Scientist: The target is sulfopyruvate decarboxylase subunit alpha from Micromonosporaceae.

Target sequence: MRRFEWESLFPAEIDCVVTVPDSMLTPVVRRVVETTDLDYLQTVHESQAVAMAVGLALAGRRPLVCMENSGLRAAGETIARLVVLHQLPLLTLVSDRGGYGDPNWWAQYHSDHMRGLISLFALVGTVAATPTELTRALRGGLDVVATRMRSAVVVAAPELLKGLRRELG

Starting minibinder: MLTEEKLDRVLKTTPPEILIQFFKGAGKAAKVSASSEEEKEEFRKKYRKVVRKLKEITKDPSLKEFAEEALS

Folding the sequences together gives this model.
Amino acid sequence: MRRFEWESLFPAEIDCVVTVPDSMLTPVVRRVVETTDLDYLQTVHESQAVAMAVGLALAGRRPLVCMENSGLRAAGETIARLVVLHQLPLLTLVSDRGGYGDPNWWAQYHSDHMRGLISLFALVGTVAATPTELTRALRGGLDVVATRMRSAVVVAAPELLKGLRRELG
Amino acid sequence: MLTEEKLDRVLKTTPPEILIQFFKGAGKAAKVSASSEEEKEEFRKKYRKVVRKLKEITKDPSLKEFAEEALS
């Protein structure tokens, strides 16, 4: 019995991915998209990704935003204006970048800023450290979006992404 | 789902540069993967409001090209 399968790593209820390139996360997301029928929409900035994803959700799609954790900061105005002010909930998957010079994923400014922004925007956040945890966290995030009118953020632990990247081949 | 009231508030209160990207997302959904005839028709109603707002945004010279791109 397999430990995980690429085609089921993301819950099937997600029907499109809106991404900003991230060296840790993008290769993993591309592999999932290659094994599924997910639409893949690449953007160049996190504000664009959030705004486009809210527009997709408006149209009845079930997008997943994928970006570096610093993207919560970069898209802050758009999150505040669309997601928070108008209660337009969104599901986001972030890599957990610890910033340069930090030896662990709890790196000072990226992790601190991420946690602060999760609190400031009243997001529901969780960390996924295994492929099984990732799938469960994304499914839980979809439930939060659908039933609680709140946005959710799943944080992909560095060890999770490193492990998944080793399985590319 | 987005209610008519929420869409009206979004259109009235969201900065135009953010609205342009929001509308690109909605437009991509309309072109690619609306799944039922009911969803397609409801989206067409929302899309008419979106197009009208983008046309108003084109009156701002600083945003004209970006709003026109979103309309295309």
């Amino acid at each position: 019995m397999r430990r995980f399968e690429w085609e089921s790593l993301f819950p099937a209820e997600i029907d499109c991915v809106v991404t900003v390139p991230d060296s840790m996360l993008t290769p993993v997301v591309r592999r999932v998209v290659e094994t599924t029928d997910l639409d893949y929409l690449q953007t160049v900035h996190e504000s664009q990704a959030v705004a486009m994803a809210v527009g997709l959700a408006l149209a009845g799609r079930r997008p997943l935003v994928c970006m570096e954790n610093s993207g919560l900061r970069a898209a802050g105005e758009t999150i505040a204006r669309l997601v928070v002010l108008h209660q337009l909930p969104l599901l986001t998957l972030v890599s957990d970048r610890g910033g340069y010079g930090d030896p662990n994923w709890w790196a000072q400014y990226h992790s601190d800023h991420m946690r602060g922004l999760i609190s400031l925007f009243a997001l529901v956040g969780t960390v996924a450290a295994t492929p099984t945890e990732l799938t469960r966290a994304l499914r839980g995030g979809l439930d939060v979006v659908a039933t609680r009118m709140r946005s959710a953020v799943v944080v992909a632990a560095p060890e999770l992404l490193k492990g998944l990247r080793r399985e590319l081949g | 789902m987005l209610t008519e009231e929420k869409l009206d508030r979004v259109l009235k209160t969201t900065p135009p540069e953010i609205l342009i990207q929001f509308f690109k997302g909605a437009g991509k959904a309309a072109k690619v993967s609306a799944s039922s005839e009911e969803e397609k028709e409801e989206f067409r109603k929302k899309y008419r409001k979106v197009v009208r707002k983008l046309k108003e945004i084109t009156k701002d010279p600083s945003l004209k090209e970006f709003a026109e791109e979103a309309l295309s």

Colleague: The structures are all predicted, and every verdict on binding is computed from them rather than measured.

Scientist: What does Leu7Lys + Thr13Gly do to the binder?

Colleague: Leu7 grazes the target's Leu58, while Thr13 hydrogen-bonds to the target's His86 and, through its backbone, to Arg81. The mutant is predicted to diminish binding sharply. It has no reliable docked position, so I can only infer a cause: glycine removes a hydrogen-bonding side chain, and lysine brings charge toward a greasy surface.

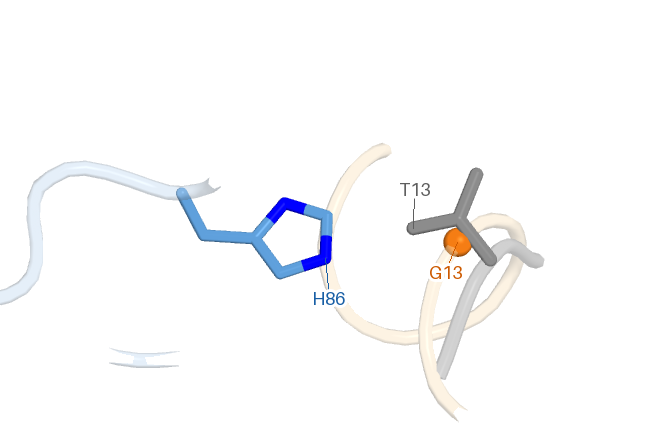
Thr13Gly beside the target's His86, with the old side chain in gray, the new residue in orange and the target in blue. These views use one predicted model apiece and draw its polar contacts as dashes; a bond that most other predictions lack is treated as absent in the text.

Scientist: Starting again from the original, what about Thr14Met + Ala29Met?

Colleague: Thr14 rests on the target's Leu82, and Ala29 on its Leu56 and Arg61. Together the mutations are predicted to diminish binding. The complex is too uncertain to read contacts from. The methionines may fit poorly, but I can't say which matters.

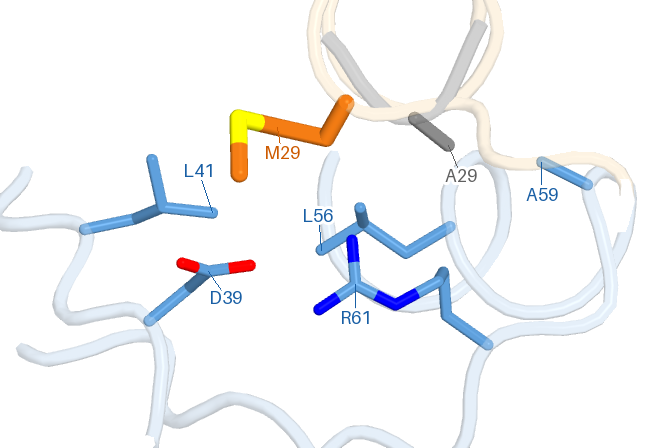
Ala29Met with target residues including Leu56, Ala59 and Arg61.

Scientist: And Gln21Leu + Ala26Asn?

Colleague: Gln21 touches and hydrogen-bonds to the target's Gln48, and Ala26 lies against its Gly55. This pair is predicted to diminish binding, with no trustworthy placement on the target. Leucine cannot make that hydrogen bond, and polar asparagine may suit the close approach to Gly55 poorly.

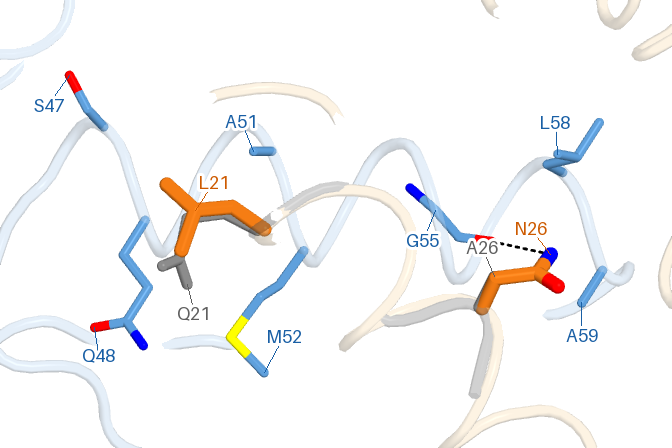
Gln21Leu + Ala26Asn with target residues including Gln48, Met52 and Gly55.

Scientist: How does Arg9Gly + Ile57Lys fare?

Colleague: Arg9 only brushes the target's His86, and Ile57, in the binder's third helix, has no lasting target contact. The mutant is predicted to boost binding and becomes the current lead. Gly9 and Lys57 add no contacts themselves, though the binder's Thr13 now nestles against His86. That small adjustment doesn't really explain the gain.

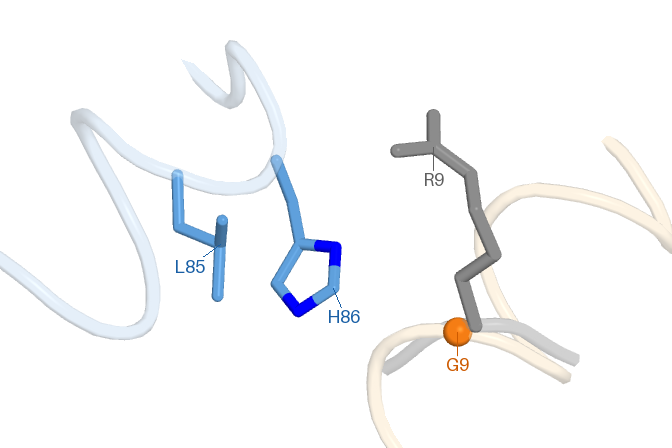
Arg9Gly near the target's Leu85 and His86.

Scientist: On that lead, what happens with Val10Leu + Ala26Pro?

Colleague: Val10 touches the target's Leu82 and His86, and Ala26 meets its Gly55. Predicted binding is essentially unchanged, so neither mutation is kept. Pro26 extends the contact to the target's Leu56 and Ala59, but Leu10 loses Leu82, and the binder's Lys6 loses its hydrogen bond to the target's Gln87 backbone. Gains and losses plausibly cancel.

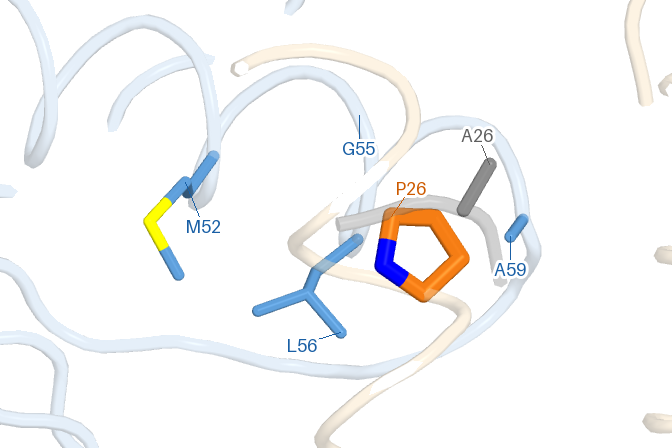
Ala26Pro with the target's Met52, Gly55, Leu56 and Ala59.

Scientist: What about Ala29Phe + Ser33Asn?

Colleague: Ala29 sits against the target's Leu56 and Arg61, and Ser33, in a loop, skims the same arginine. These are predicted to leave binding about where it is, and the current lead stays. Phe29 hardly reaches Arg61, and Asn33 makes no steady contact. There seems to be room for a large ring here, but little for it to grip.

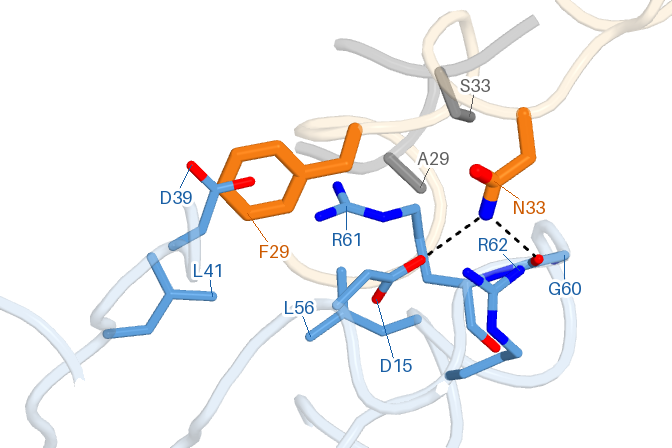
Ala29Phe + Ser33Asn with target residues including Leu56, Gly60 and Arg61.

Scientist: Suppose the mutations are Lys28Gln + Ala29Gly.

Colleague: Lys28 lies along the target's Leu41 and Met52, with Ala29 on its Leu56 and Arg61. The combination is predicted to boost binding greatly, making it the current lead. Gln28 settles on Leu56, while Gly29 touches the target only lightly. In the binder's first helix, Lys6 and Leu7 gain contact with the target's Leu58. Trimming these side chains may let the binder seat better, and losing a positive charge near Arg61 could help, though the credit can't be divided.

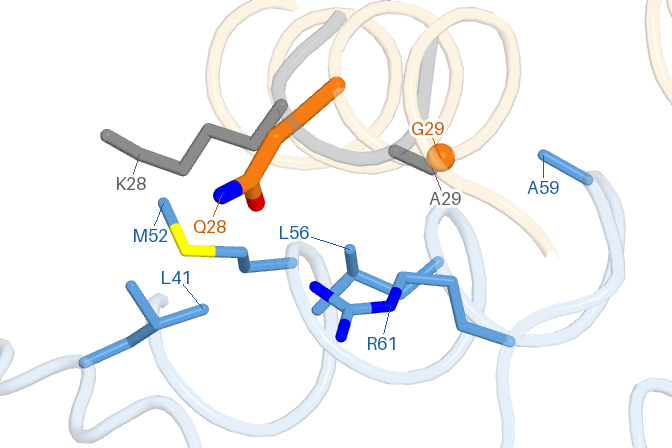
Lys28Gln + Ala29Gly with target residues including Met52, Leu56 and Arg61.

Scientist: From there, how does Ile18Leu + Ala26Asn compare?

Colleague: Ile18 now contacts the target's Ser47, and Ala26 still faces its Gly55. This mutant is predicted to diminish binding substantially. Yet Leu18 adds the target's Ala51 and Thr78, and Asn26 hydrogen-bonds to the Gly55 backbone. Meanwhile the binder's Phe22 leaves Ala51 and its Lys6 leaves the target's Leu58, so the local gains may come at the expense of the overall fit.

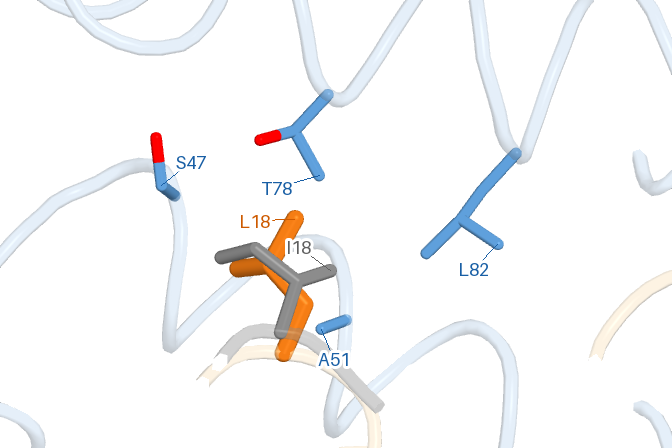
Ile18Leu with the target's Ser47, Ala51, Thr78 and Leu82.

Scientist: What does Lys6Arg + Gln28Met do?

Colleague: Lys6 lies against the target's Leu58 and Leu88 and hydrogen-bonds to the backbone of its His86 and Gln87. Gln28 rests on the target's Leu56. The swaps are predicted to diminish binding severely. Arg6 keeps Leu88 but loses both hydrogen bonds and comes close to the target's Arg148, a like charge. Met28 shifts to the target's Leu41. Keeping a positive charge at position 6 is apparently no substitute for lysine's particular fit.

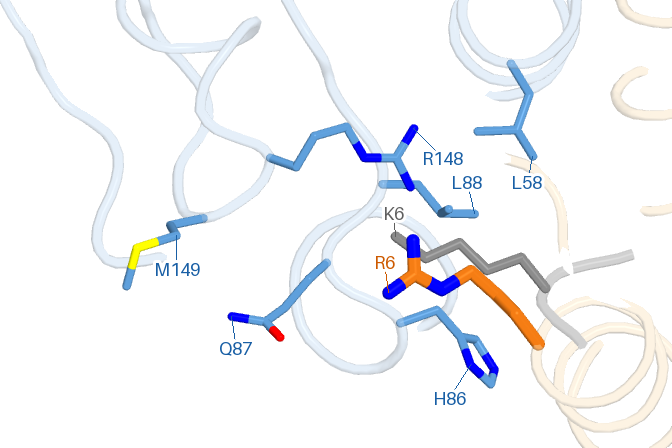
Lys6Arg with target residues including His86, Gln87, Leu88 and Arg148.

Scientist: And Lys6Pro + Glu17His?

Colleague: Lys6 has those same leucine contacts and hydrogen bonds, whereas Glu17 has no regular partner on the target. Here too, the mutant is predicted to diminish binding greatly. Pro6 just grazes the target's Leu88, and His17 stays uninvolved. Proline is the likelier cause, since it cannot donate hydrogen bonds and may distort the first helix.

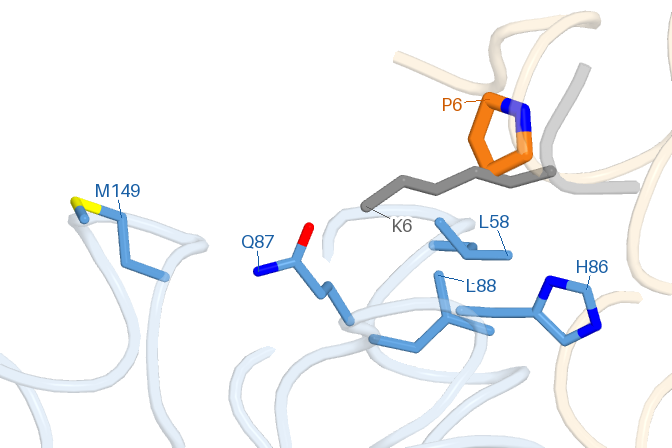
Lys6Pro with target residues including Leu58, Gln87 and Leu88.

Scientist: How about Lys6Tyr + Gln21Gly?

Colleague: Besides Lys6's hold on the target's leucines and backbone, this involves Gln21, which leans on the target's Gln48. The pair is predicted to diminish binding by a wide margin. Tyr6 retains only the target's Leu88, and Gly21 gives up Gln48 for faint contact with its Ala51 and Met52. Like arginine and proline, tyrosine fails to reproduce lysine's hydrogen bonds, which suggests they matter.

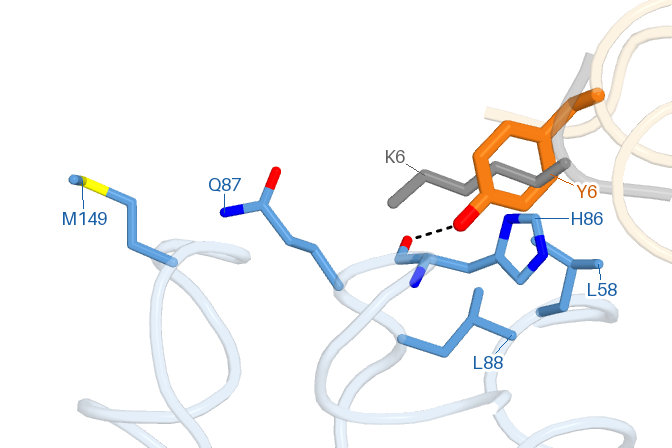
Lys6Tyr with target residues including His86, Gln87 and Leu88.

Scientist: What comes of Leu7Arg + Ile18Gln?

Colleague: Leu7 covers the target's Leu58, and Ile18 touches its Ser47. Changing both is predicted to diminish binding markedly. Arg7 finds no stable contact. Gln18 hydrogen-bonds to the target's Glu77 and touches its Thr78, but the binder's Phe22 again slips off the target's Ala51. One new hydrogen bond probably cannot repay the lost hydrophobic packing.

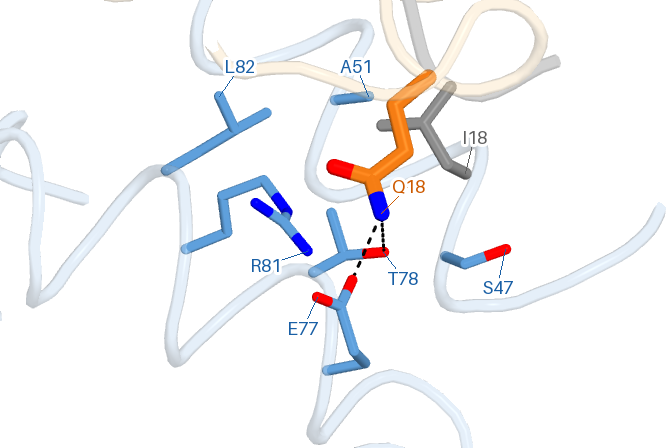
Ile18Gln with target residues including Ser47, Glu77 and Thr78.

Scientist: And Thr14Glu + Gln28Asn?

Colleague: Thr14, in the loop between the first two helices, touches the target's Arg81, and Gln28 sits on its Leu56. This mutant is predicted to boost binding and takes over as the current lead. Glu14 forms a salt bridge with Arg81 and also lies against the target's Leu82. Asn28 keeps Leu56 and adds a hydrogen bond to the target's Arg61. Each supplies a partner for an arginine while preserving packing, so either or both could account for the gain.

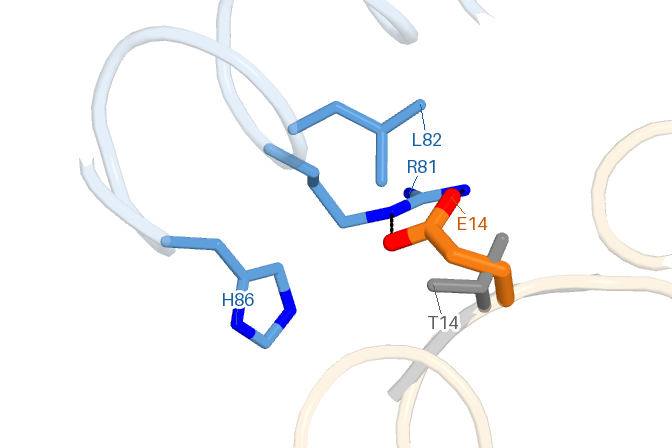
Thr14Glu with the target's Arg81, Leu82 and His86.

Scientist: Against that lead, what does Gly25Leu + Ala26Gly do?

Colleague: Gly25 lightly touches the target's Met52, Gly55 and Leu56, and Ala26 sits directly on Gly55. The mutations are predicted to diminish binding heavily, and no dependable bound arrangement emerges. I suspect leucine has no room where the helices approach so closely, while removing alanine's methyl group may cost packing.

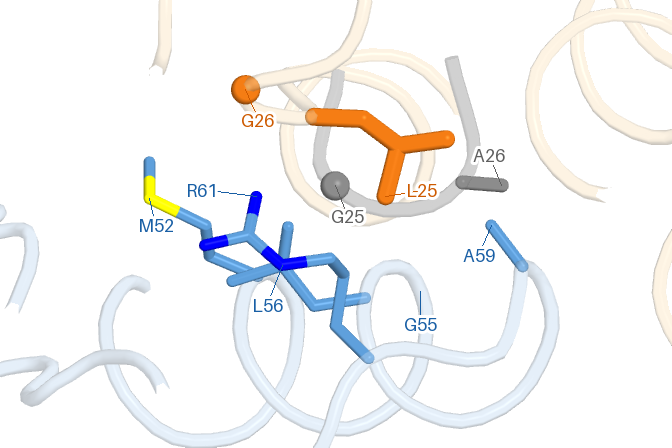
Gly25Leu + Ala26Gly with target residues including Met52, Gly55 and Leu56.

Scientist: What about Glu14His + Ala30Asp?

Colleague: Glu14 pairs with the target's Arg81 and touches its Leu82, while Ala30 brushes its Ala59. This combination is predicted to diminish binding considerably. His14 keeps the packing and hydrogen-bonds to the target's His86, but the salt bridge is gone. Asp30 makes no consistent contact. The lost charge pair is a plausible cause, though aspartate near a nonpolar patch may also hurt.

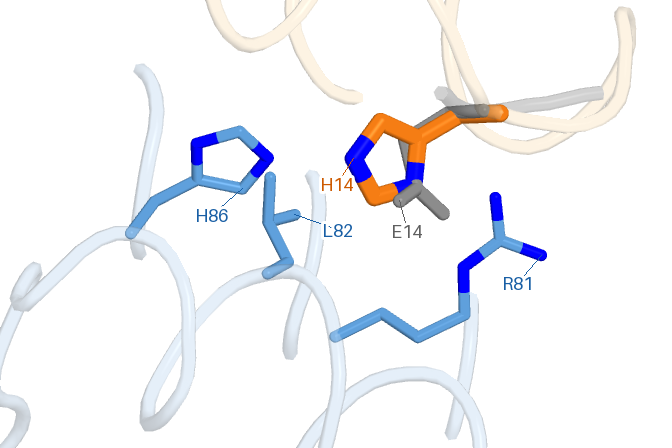
Glu14His with the target's Arg81, Leu82 and His86.

Scientist: How does Gln21Leu + Asn28Glu turn out?

Colleague: Gln21 contacts the target's Gln48, and Asn28 rests on its Leu56 while hydrogen-bonding to its Arg61. The mutant is predicted to diminish binding steeply. Leu21 still touches Gln48, but Glu28 scarcely reaches Leu56 and, despite its opposite charge, makes no bond to Arg61. Reach and geometry may matter more than charge there, although Gln21Leu could share the blame.

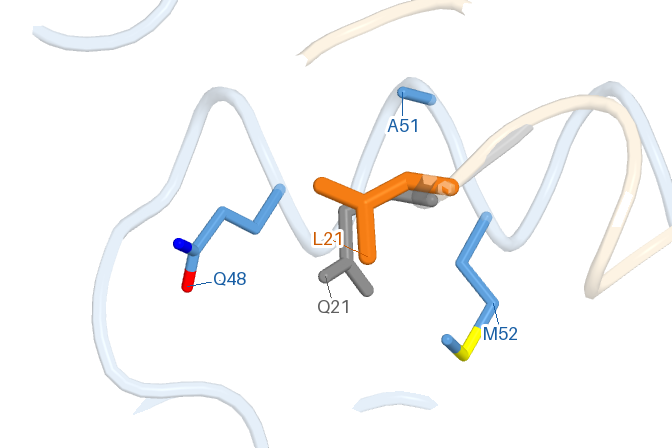
Gln21Leu with the target's Gln48, Ala51 and Met52.

Scientist: And Thr3Leu + Ile18Leu?

Colleague: Thr3 touches the target's Leu58, and Ile18 its Ser47 and Ala51. Though modest chemically, these changes are predicted to diminish binding strongly. Leu3 keeps Leu58, while Leu18 trades Ser47 for the target's Thr78 and Leu82. The binder's Phe22 loses Ala51, as in the other mutants at position 18. Isoleucine's shape may help seat that ring, but the contacts hardly explain so large a drop.

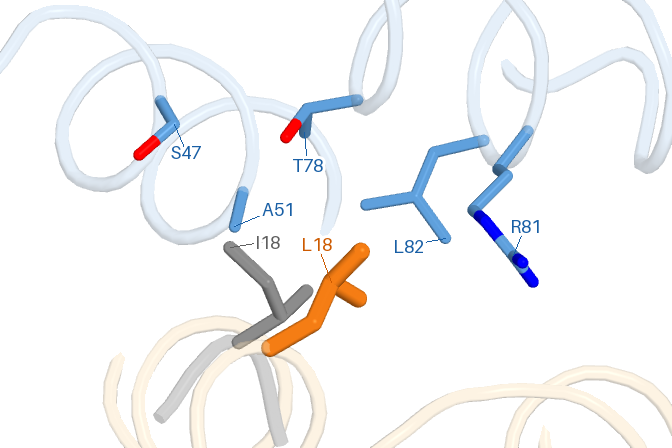
Ile18Leu with target residues including Ser47, Ala51, Thr78 and Leu82.

Scientist: What happens with Gly25His + Ala26His?

Colleague: Gly25 skims the target's Met52, Gly55 and Leu56, and Ala26 lies on Gly55. The two histidines are predicted to diminish binding drastically. The binder has no convincing placement, probably because two rings cannot fit into so narrow a gap.

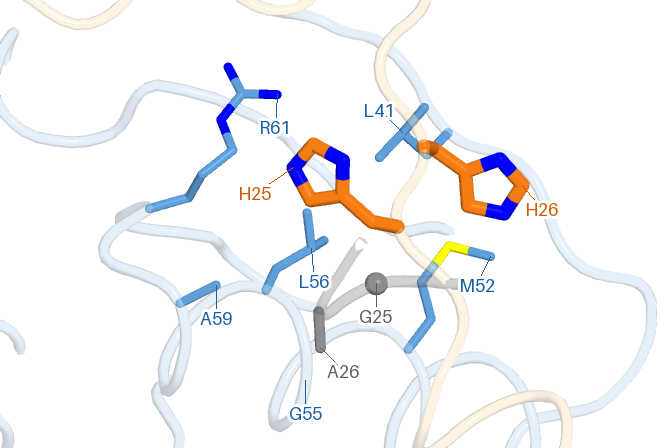
Gly25His + Ala26His laid onto the earlier design's pose, with target residues including Met52, Gly55 and Leu56.

Scientist: Which design comes out best overall?

Colleague: The lead from Thr14Glu + Gln28Asn. Relative to the start, it carries Arg9Gly + Thr14Glu + Lys28Asn + Ala29Gly + Ile57Lys. It is predicted to boost binding greatly, with a confidently modelled interface.

Final sequence: MLTEEKLDGVLKTEPPEILIQFFKGAGNGAKVSASSEEEKEEFRKKYRKVVRKLKEKTKDPSLKEFAEEALS

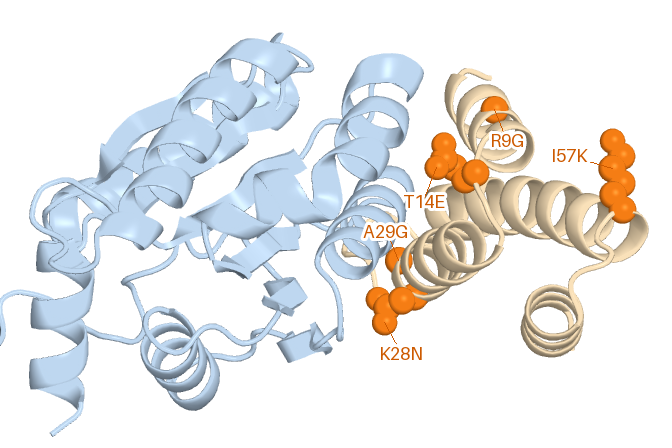
The whole final complex, with the target pale blue, the binder pale orange and side chains that differ from the start as orange spheres.

Scientist: So what does this target want from a binder?

Colleague: The predictions favor a close hydrophobic fit with well-placed polar partners around it, though paired mutations leave individual contributions uncertain. At the center, the binder's Phe22 covers the target's Ala51, Val54, Gly55 and Leu58. Ile18 sits alongside it, Leu7 and Phe43 also meet Leu58, and Val10 meets the target's Leu82 and His86. Small residues suit binder positions 25 and 26, facing the target's Gly55, with proline apparently tolerated at 26. The best design also has glycine at 29.

Around that center, the predictions favor Lys6 for the backbone of the target's His86 and Gln87, Thr13 for His86, and Gln21 for Gln48. Two target arginines offer further partners: Arg81 for a glutamate at binder position 14, and Arg61 for a short, neutral amide at 28. They argue against bulk at 25 and 26, charge at 7, replacing Lys6 or Ile18 even with close relatives, and gaining a local contact at the cost of the surrounding fit.